# Side-chain changes in a minibinder directed at ribosome-recycling factor

The target was ribosome-recycling factor from Francisella tularensis subsp. tularensis, a protein that helps disassemble ribosomes after translation. The site was a largely helical surface, rich in arginine and lysine but interspersed with acidic and nonpolar residues. All structures and outcomes were computed predictions, with nothing measured in a laboratory.

Target sequence: MINDILKDAENRMKKSLEVLADDLAKIRTGRAQPDLLAHVTIDYYGVETPITQAANITVLDARTLGITPWEKGLSSKIEKAILTSDLGLNPTNLGDSLRVPMPALNEERRKELVKLVKSETEAGRVSIRNIRRDANGDIKELLKEKEITEDQAKKAEDDIQKITDKMIAQADALAAKKEQDLMAV

Starting binder, 92 residues: RADKLNNPDYRPTLYVSQGESFVPVSPEDYEFGEVQEDDGDVFAIAYVNVEGEIVEAAVDLLDEDDDPNKAFFQIEHNGKTFHFVVEFTEIQ

This is the structural model for those sequences.
Amino acid sequence: MINDILKDAENRMKKSLEVLADDLAKIRTGRAQPDLLAHVTIDYYGVETPITQAANITVLDARTLGITPWEKGLSSKIEKAILTSDLGLNPTNLGDSLRVPMPALNEERRKELVKLVKSETEAGRVSIRNIRRDANGDIKELLKEKEITEDQAKKAEDDIQKITDKMIAQADALAAKKEQDLMAV
Amino acid sequence: RADKLNNPDYRPTLYVSQGESFVPVSPEDYEFGEVQEDDGDVFAIAYVNVEGEIVEAAVDLLDEDDDPNKAFFQIEHNGKTFHFVVEFTEIQ
């Protein structure tokens, strides 16, 4: 009853944080970070395979990624996958490896990307607060049906709020890290 | 932020993301409801014309340490995500 409601709320809020983290990872910072390519896939022996499982991705310098495929024939496939990924990246194919330079961010573009980070973060916070609202609604229904006491309902709502505050703080921490990465370039 | 949305000293202006940039939304394509408080949340409903349809979205107005003159929200419509920012500008 109450424990199931609290557990469901916490699990749903954790899922919202995972979505936020994934969405923030897609926002390019101008720094060379291998996780920028985490969603790029190739067809590997008939299986859609992340390039992180088909190549060694390294940071060559602050603004350049290096990609060394495990198999020499994969360079062109990986290059094409990056070009078609809409990340705005232009790899240089060196035959046995790829170099992926990060475009420079000017101050105006940096400010616009910070707005996008804030937008994603606000969506994450709203999702978390909606989950809290649903959980509080379930507690109030149990009280209305006399399955729990007023004291039990109040305690449960306080516990839900504590979980919510923890998850909001984590969302804000993800955003702060991303904004810091945008400012460091 | 909540104190600025329905405040005659401030003008709300809506921007939508276009690529990595934000561009103004035509004033005829959006409108905001009154500030509401529910269960510790402070928000208003935005009514936005997205691809010819009016879509409702909650705009979170709970006070934060962030920019007090901006509020961010997004709308998912037909599998696309639209990112918005409302800027509150003091009327001179």

Each design was made from the best design so far, initially the starting binder, and compared with it.

## 1. F72V/F84N

Binder F72 lay against target K115, K118, S119 and E122, while binder F84, on the next strand, only grazed target S119. The F72V/F84N variant showed reduced predicted binding and was set aside. It could not be placed reliably on the target. Loss of aromatic surface at the interface or within the fold may have been responsible.

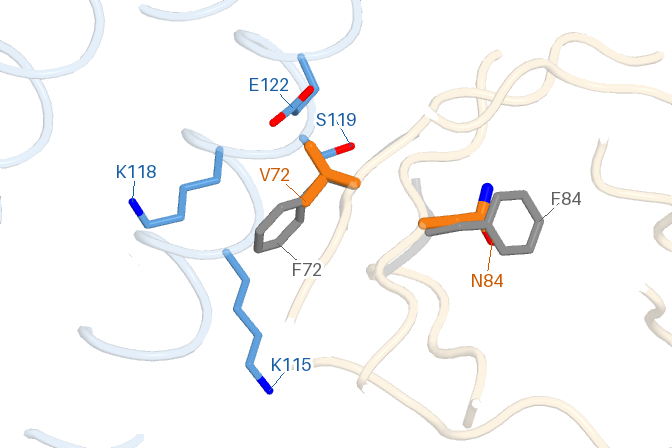
F72V/F84N laid onto the earlier pose near target K115, K118, S119 and E122, with old side chains gray, new ones orange and target residues blue. Each close-up shows one of several predicted models, with close polar atoms joined by dashes; a bond that most other predictions lack is treated as absent in the text.

## 2. E20L

Binder E20, in a loop, formed salt bridges with target R28 and R109 and touched L113. Predicted affinity decreased following E20L, and glutamate was retained. The binding geometry became uncertain, suggesting that the starting interface depended on charge pairing that leucine could not supply.

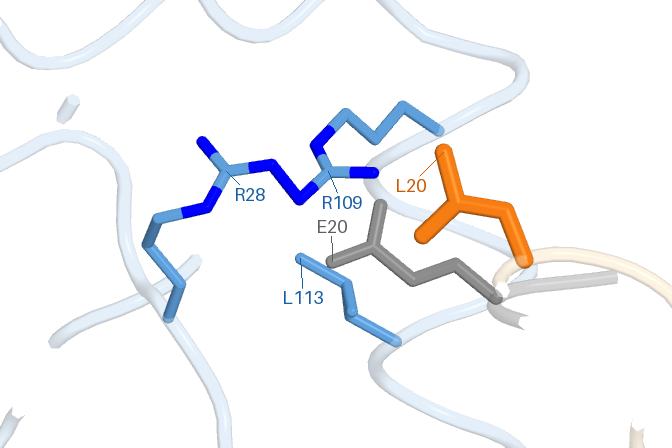
E20L beside target R28, R109 and L113.

## 3. E20D/E64P

The binder's loop glutamates E20 and E64 paired with target arginines, the former with R28 and R109 and the latter with R129. The computed effect of E20D/E64P was to weaken binding, so neither change was kept. No dependable complex emerged. Aspartate's shorter reach and proline's uncharged, rigid ring were both plausible causes.

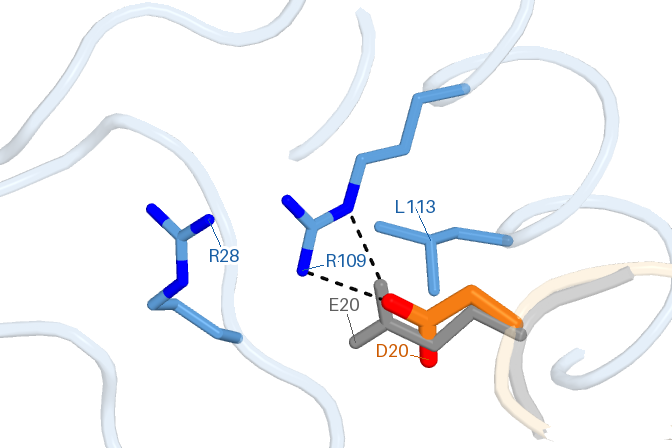
E20D beside target R28, R109 and L113.

## 4. L62V/E64F

Binder L62 brushed target R129, the salt-bridge partner of binder E64. L62V/E64F rendered the binder less potent in the prediction and was dropped. Its placement was too uncertain to reveal new contacts or explain the decline.

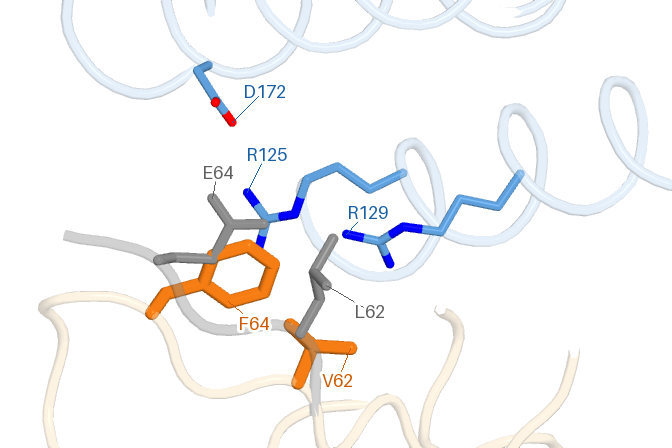
L62V/E64F near target R125, R129 and D172.

## 5. E20S/F72Y

Binder E20 bridged target R28 and R109, and binder F72 covered target K115, K118, S119 and E122. The E20S/F72Y variant showed poorer modelled binding and was discarded. Its orientation was unresolved, leaving the lost charge and the added ring hydroxyl as possible explanations.

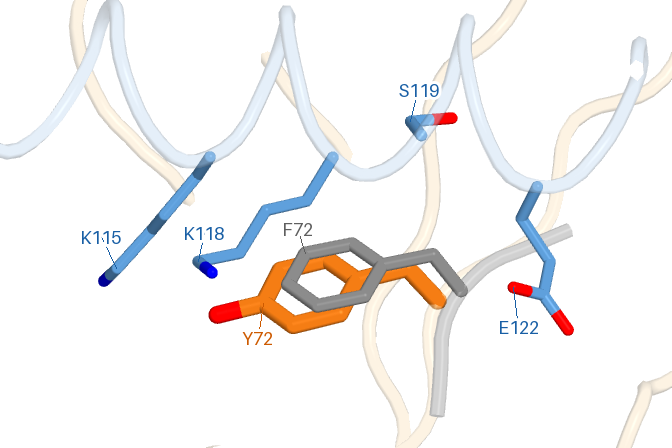
F72Y near target K115, K118, S119 and E122.

## 6. D60S

Binder D60, on a strand, touched target V126 and paired with R129, but also sat near the like charge of target E122. Predicted affinity increased greatly following D60S, making this the best design so far. Serine hydrogen-bonded to target E122 and R129, so a repulsion had probably given way to a favorable polar contact. Elsewhere, binder E64 gained a salt bridge to target R125 while approaching E122, and binder F73 lost its backbone hydrogen bond to target S119.

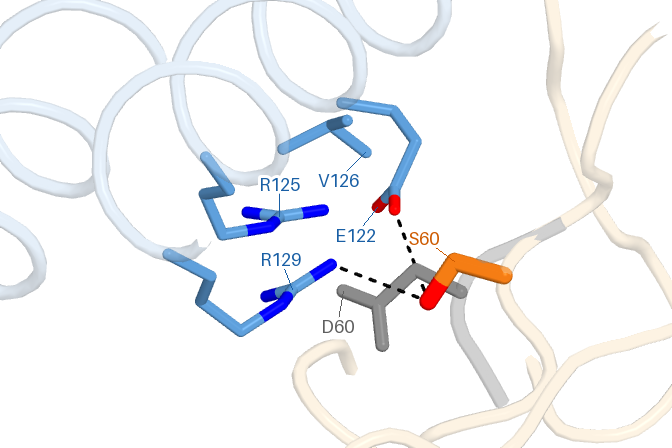
D60S among target E122, R125, V126 and R129.

## 7. A58E/Q74V

Binder A58 had no stable partner, while Q74, on the next strand, hydrogen-bonded to target E120 and touched A123. The predicted effect of A58E/Q74V was to strengthen binding, and both changes were carried forward. The new glutamate rested on target V126, hydrogen-bonded to N130 and formed a salt bridge with R133. The valine sat against target S119 and A123. Either the added charge pairing or the nonpolar fit over small residues could have supplied the gain.

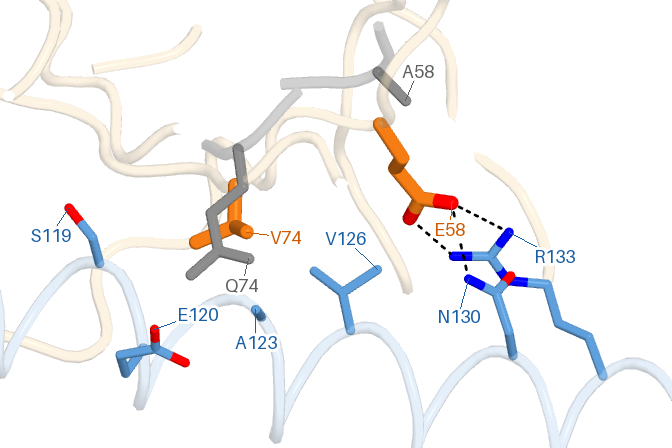
A58E/Q74V with target S119, E120, A123, V126, N130 and R133.

## 8. S17M/F22Y

Binder S17 scarcely reached target L116, whereas binder F22 lay on target K115 and L116 and made a backbone hydrogen bond to E112. S17M/F22Y rendered the binder less potent as modelled and was not retained. Methionine now touched target L116, but tyrosine did not. Binder E20 lost contact with target R28 and L113, and binder S60 lost its hydrogen bond to target R129, suggesting that the added bulk shifted the interface.

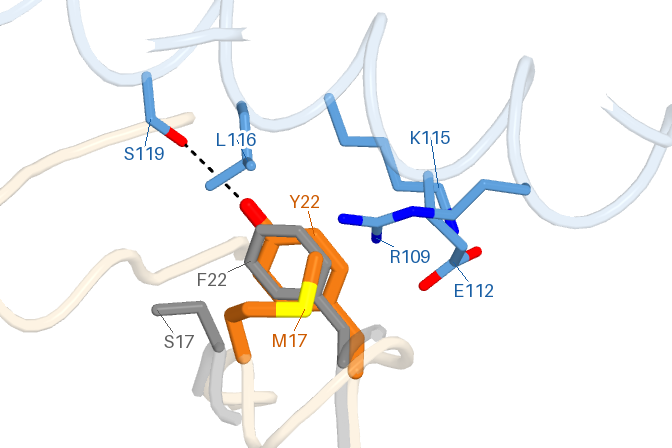
S17M/F22Y with target R109, E112, K115, L116 and S119.

## 9. D38Q

Binder D38, a strand residue, leaned against target R133. The D38Q variant showed essentially unchanged predicted binding and was not adopted. Glutamine kept the contact, implying that a negative charge was dispensable here. Binder F43 also reached target R133, while binder S60 lost its hydrogen bond to target R129.

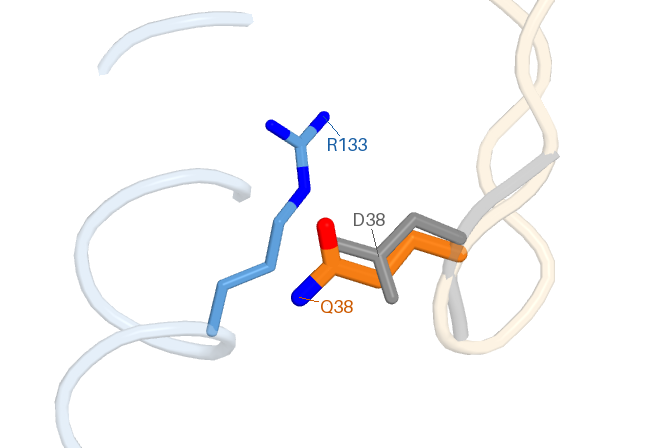
D38Q beside target R133.

## 10. F22W/L62W

Binder F22 engaged target E112, K115 and L116, and binder L62 now rested on target R129. Computed affinity decreased sharply following F22W/L62W, and the pair was rejected. Binder W22 made additional contacts with target E112, but binder W62 found no steady partner, and binder E58 lost its hydrogen bond to target N130. One or both tryptophans may have been too large for the existing fit.

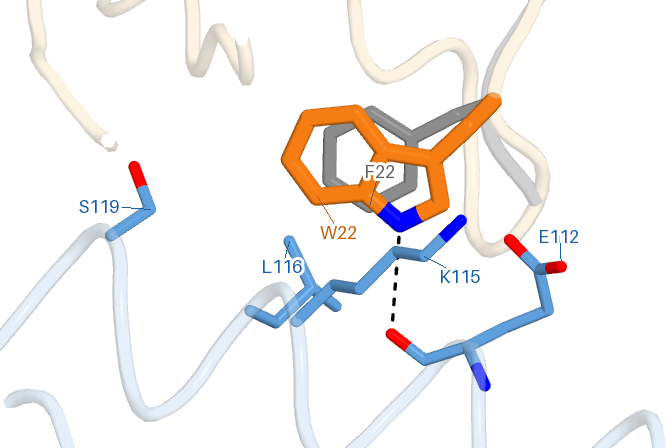
F22W with target E112, K115, L116 and S119.

## 11. E64D/E76R

Binder E64 formed salt bridges with target R125 and R129 while lying close to E122; binder E76, on a strand, had no consistent contact. The modelled effect of E64D/E76R was to strengthen binding, and it became the best design so far. Binder R76 paired with target D23 and E120, and binder F43 met target R133. Binder D64 gave up the salt bridges yet remained near target E122. Charge reversal opposite an acidic patch plausibly outweighed that loss, although neither change was tested alone.

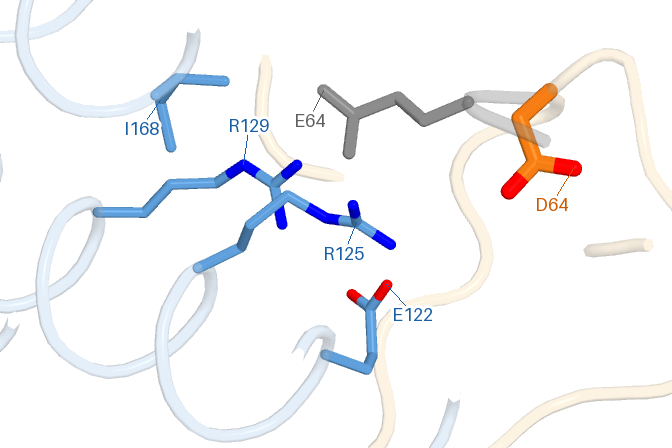
E64D near target E122, R125, R129 and I168.

## 12. E20L

Binder E20 now paired with target R28 and R109, touched R109 and L113, and made a backbone hydrogen bond to R109. E20L rendered the binder neither more nor less potent in the prediction and was not kept. Leucine preserved the backbone bond and packing at target R109 without the salt bridges. The contrast with design 2 suggested that improvements elsewhere had reduced the dependence on this charge.

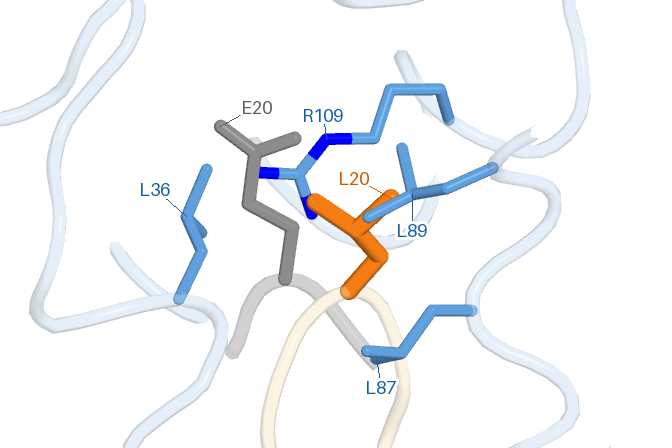
E20L, with the old binder laid onto the new pose, near target L36, L87, L89 and R109.

## 13. D38K

Binder D38 still lay against target R133. The D38K variant showed about the same computed binding, so aspartate stayed. Lysine maintained the contact despite its positive charge, although binder D39 lost a hydrogen bond to target N136. As with glutamine, the position seemed indifferent to charge.

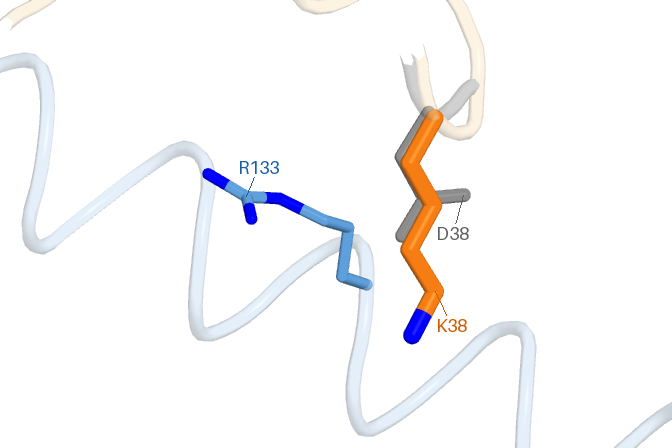
D38K beside target R133.

## 14. V74L

Binder V74 contacted target S119, E120 and A123. Predicted affinity was maintained following V74L, and valine was retained. Leucine touched target E120 and A123, while binder F73 regained its backbone hydrogen bond to target S119. This surface apparently accommodated either aliphatic side chain.

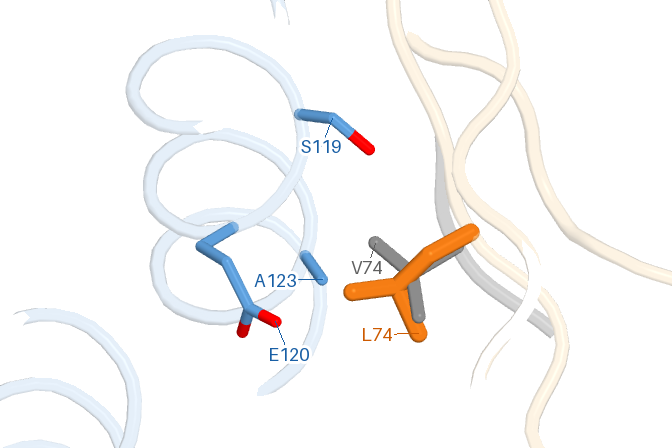
V74L with target S119, E120 and A123.

## 15. S21P

Binder S21, on a strand, hydrogen-bonded to target R109. S21P was predicted to leave binding much as it was and was not carried forward. Proline only skimmed target R109 and E112, and binder E20 lost its salt bridges. A new backbone hydrogen bond from binder G19 to target R109 and a salt bridge from binder D38 to target R133 may have compensated.

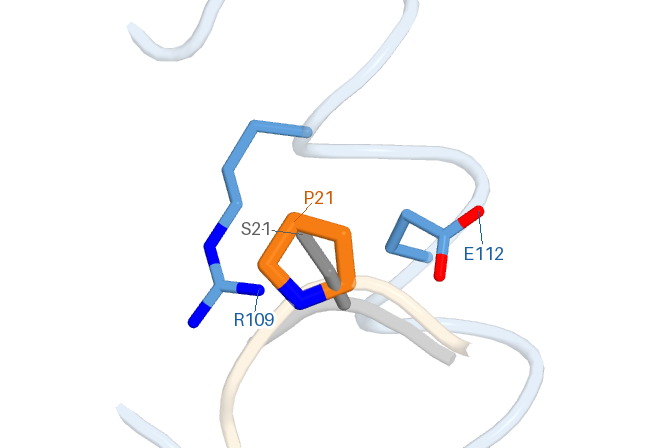
S21P near target R109 and E112.

## 16. F73T/R76Y

Binder F73 made marginal contact with target S119, and binder R76 paired with target D23 and E120. F73T/R76Y rendered the binder far less potent as modelled and was discarded. Threonine made a backbone hydrogen bond to target S119, but tyrosine hardly engaged the acidic patch. Loss of the arginine's salt bridges was a likely contributor, although replacing phenylalanine could also have disturbed the binder's fold.

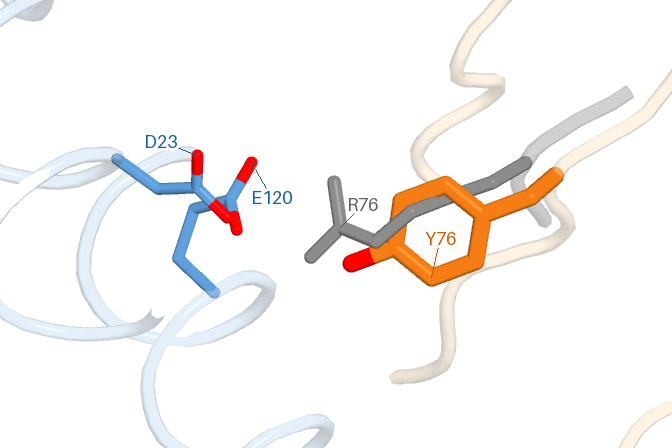
R76Y beside target D23 and E120.

## 17. E58H/T81H

Binder E58 engaged target V126, N130 and R133, while binder T81 only just reached target E120. The E58H/T81H variant showed greatly reduced predicted binding and was rejected. Binder H81 touched target D23 and hydrogen-bonded to E120, but binder H58 had no lasting contact, and binder F22 lost its hold on target E112 and K115. Removal of the glutamate, displacement by the histidine at position 81, or both could have accounted for the fall.

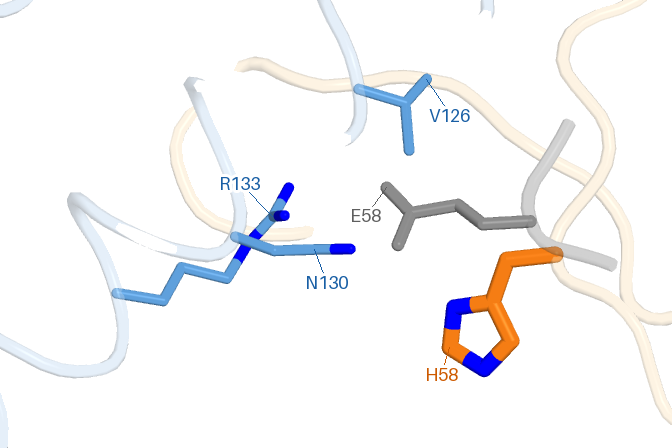
E58H near target V126, N130 and R133.

## The resulting binder and the target's preferences

Design 11 was the best overall. It carried A58E/D60S/E64D/Q74V/E76R and was predicted to bind far better than the starting binder, through a confidently modelled interface.

Final sequence: RADKLNNPDYRPTLYVSQGESFVPVSPEDYEFGEVQEDDGDVFAIAYVNVEGEIVEAEVSLLDDDDDPNKAFFVIRHNGKTFHFVVEFTEIQ

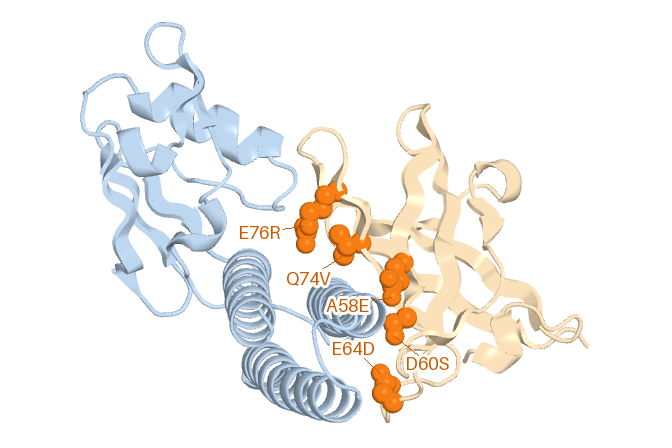
The whole final complex, with the target pale blue, the binder pale orange and side chains that differ from the start as orange spheres.

The predictions favored a binder whose strands matched the target's local charges. The clearest evidence was at binder position 60, where a small, neutral, polar side chain suited the space between target E122 and R129 much better than an acid. Acidic binder residues D41 and E58 served the basic stretch of target R129, R132 and R133, binder D66 paired with target K118, and binder R76 met the acidic target D23 and E120. Support for positions 58 and 76 came only from paired changes, and positions 41 and 66 were never varied.

Binder F22, F72, V74 and the unvaried H83 covered the target helix from K115 to A123. The predictions favored retaining phenylalanine at 22 and 72, again on paired evidence, and accepted valine or leucine at 74. Binder position 38 tolerated acidic, neutral and basic residues, and the improved interface tolerated leucine at 20 or proline at 21. The predictions disfavored aspartate at 60, removal of the glutamate at 20 from the starting interface, and combinations that enlarged the ring at 22 or took away the complementary charge at 58 or 76.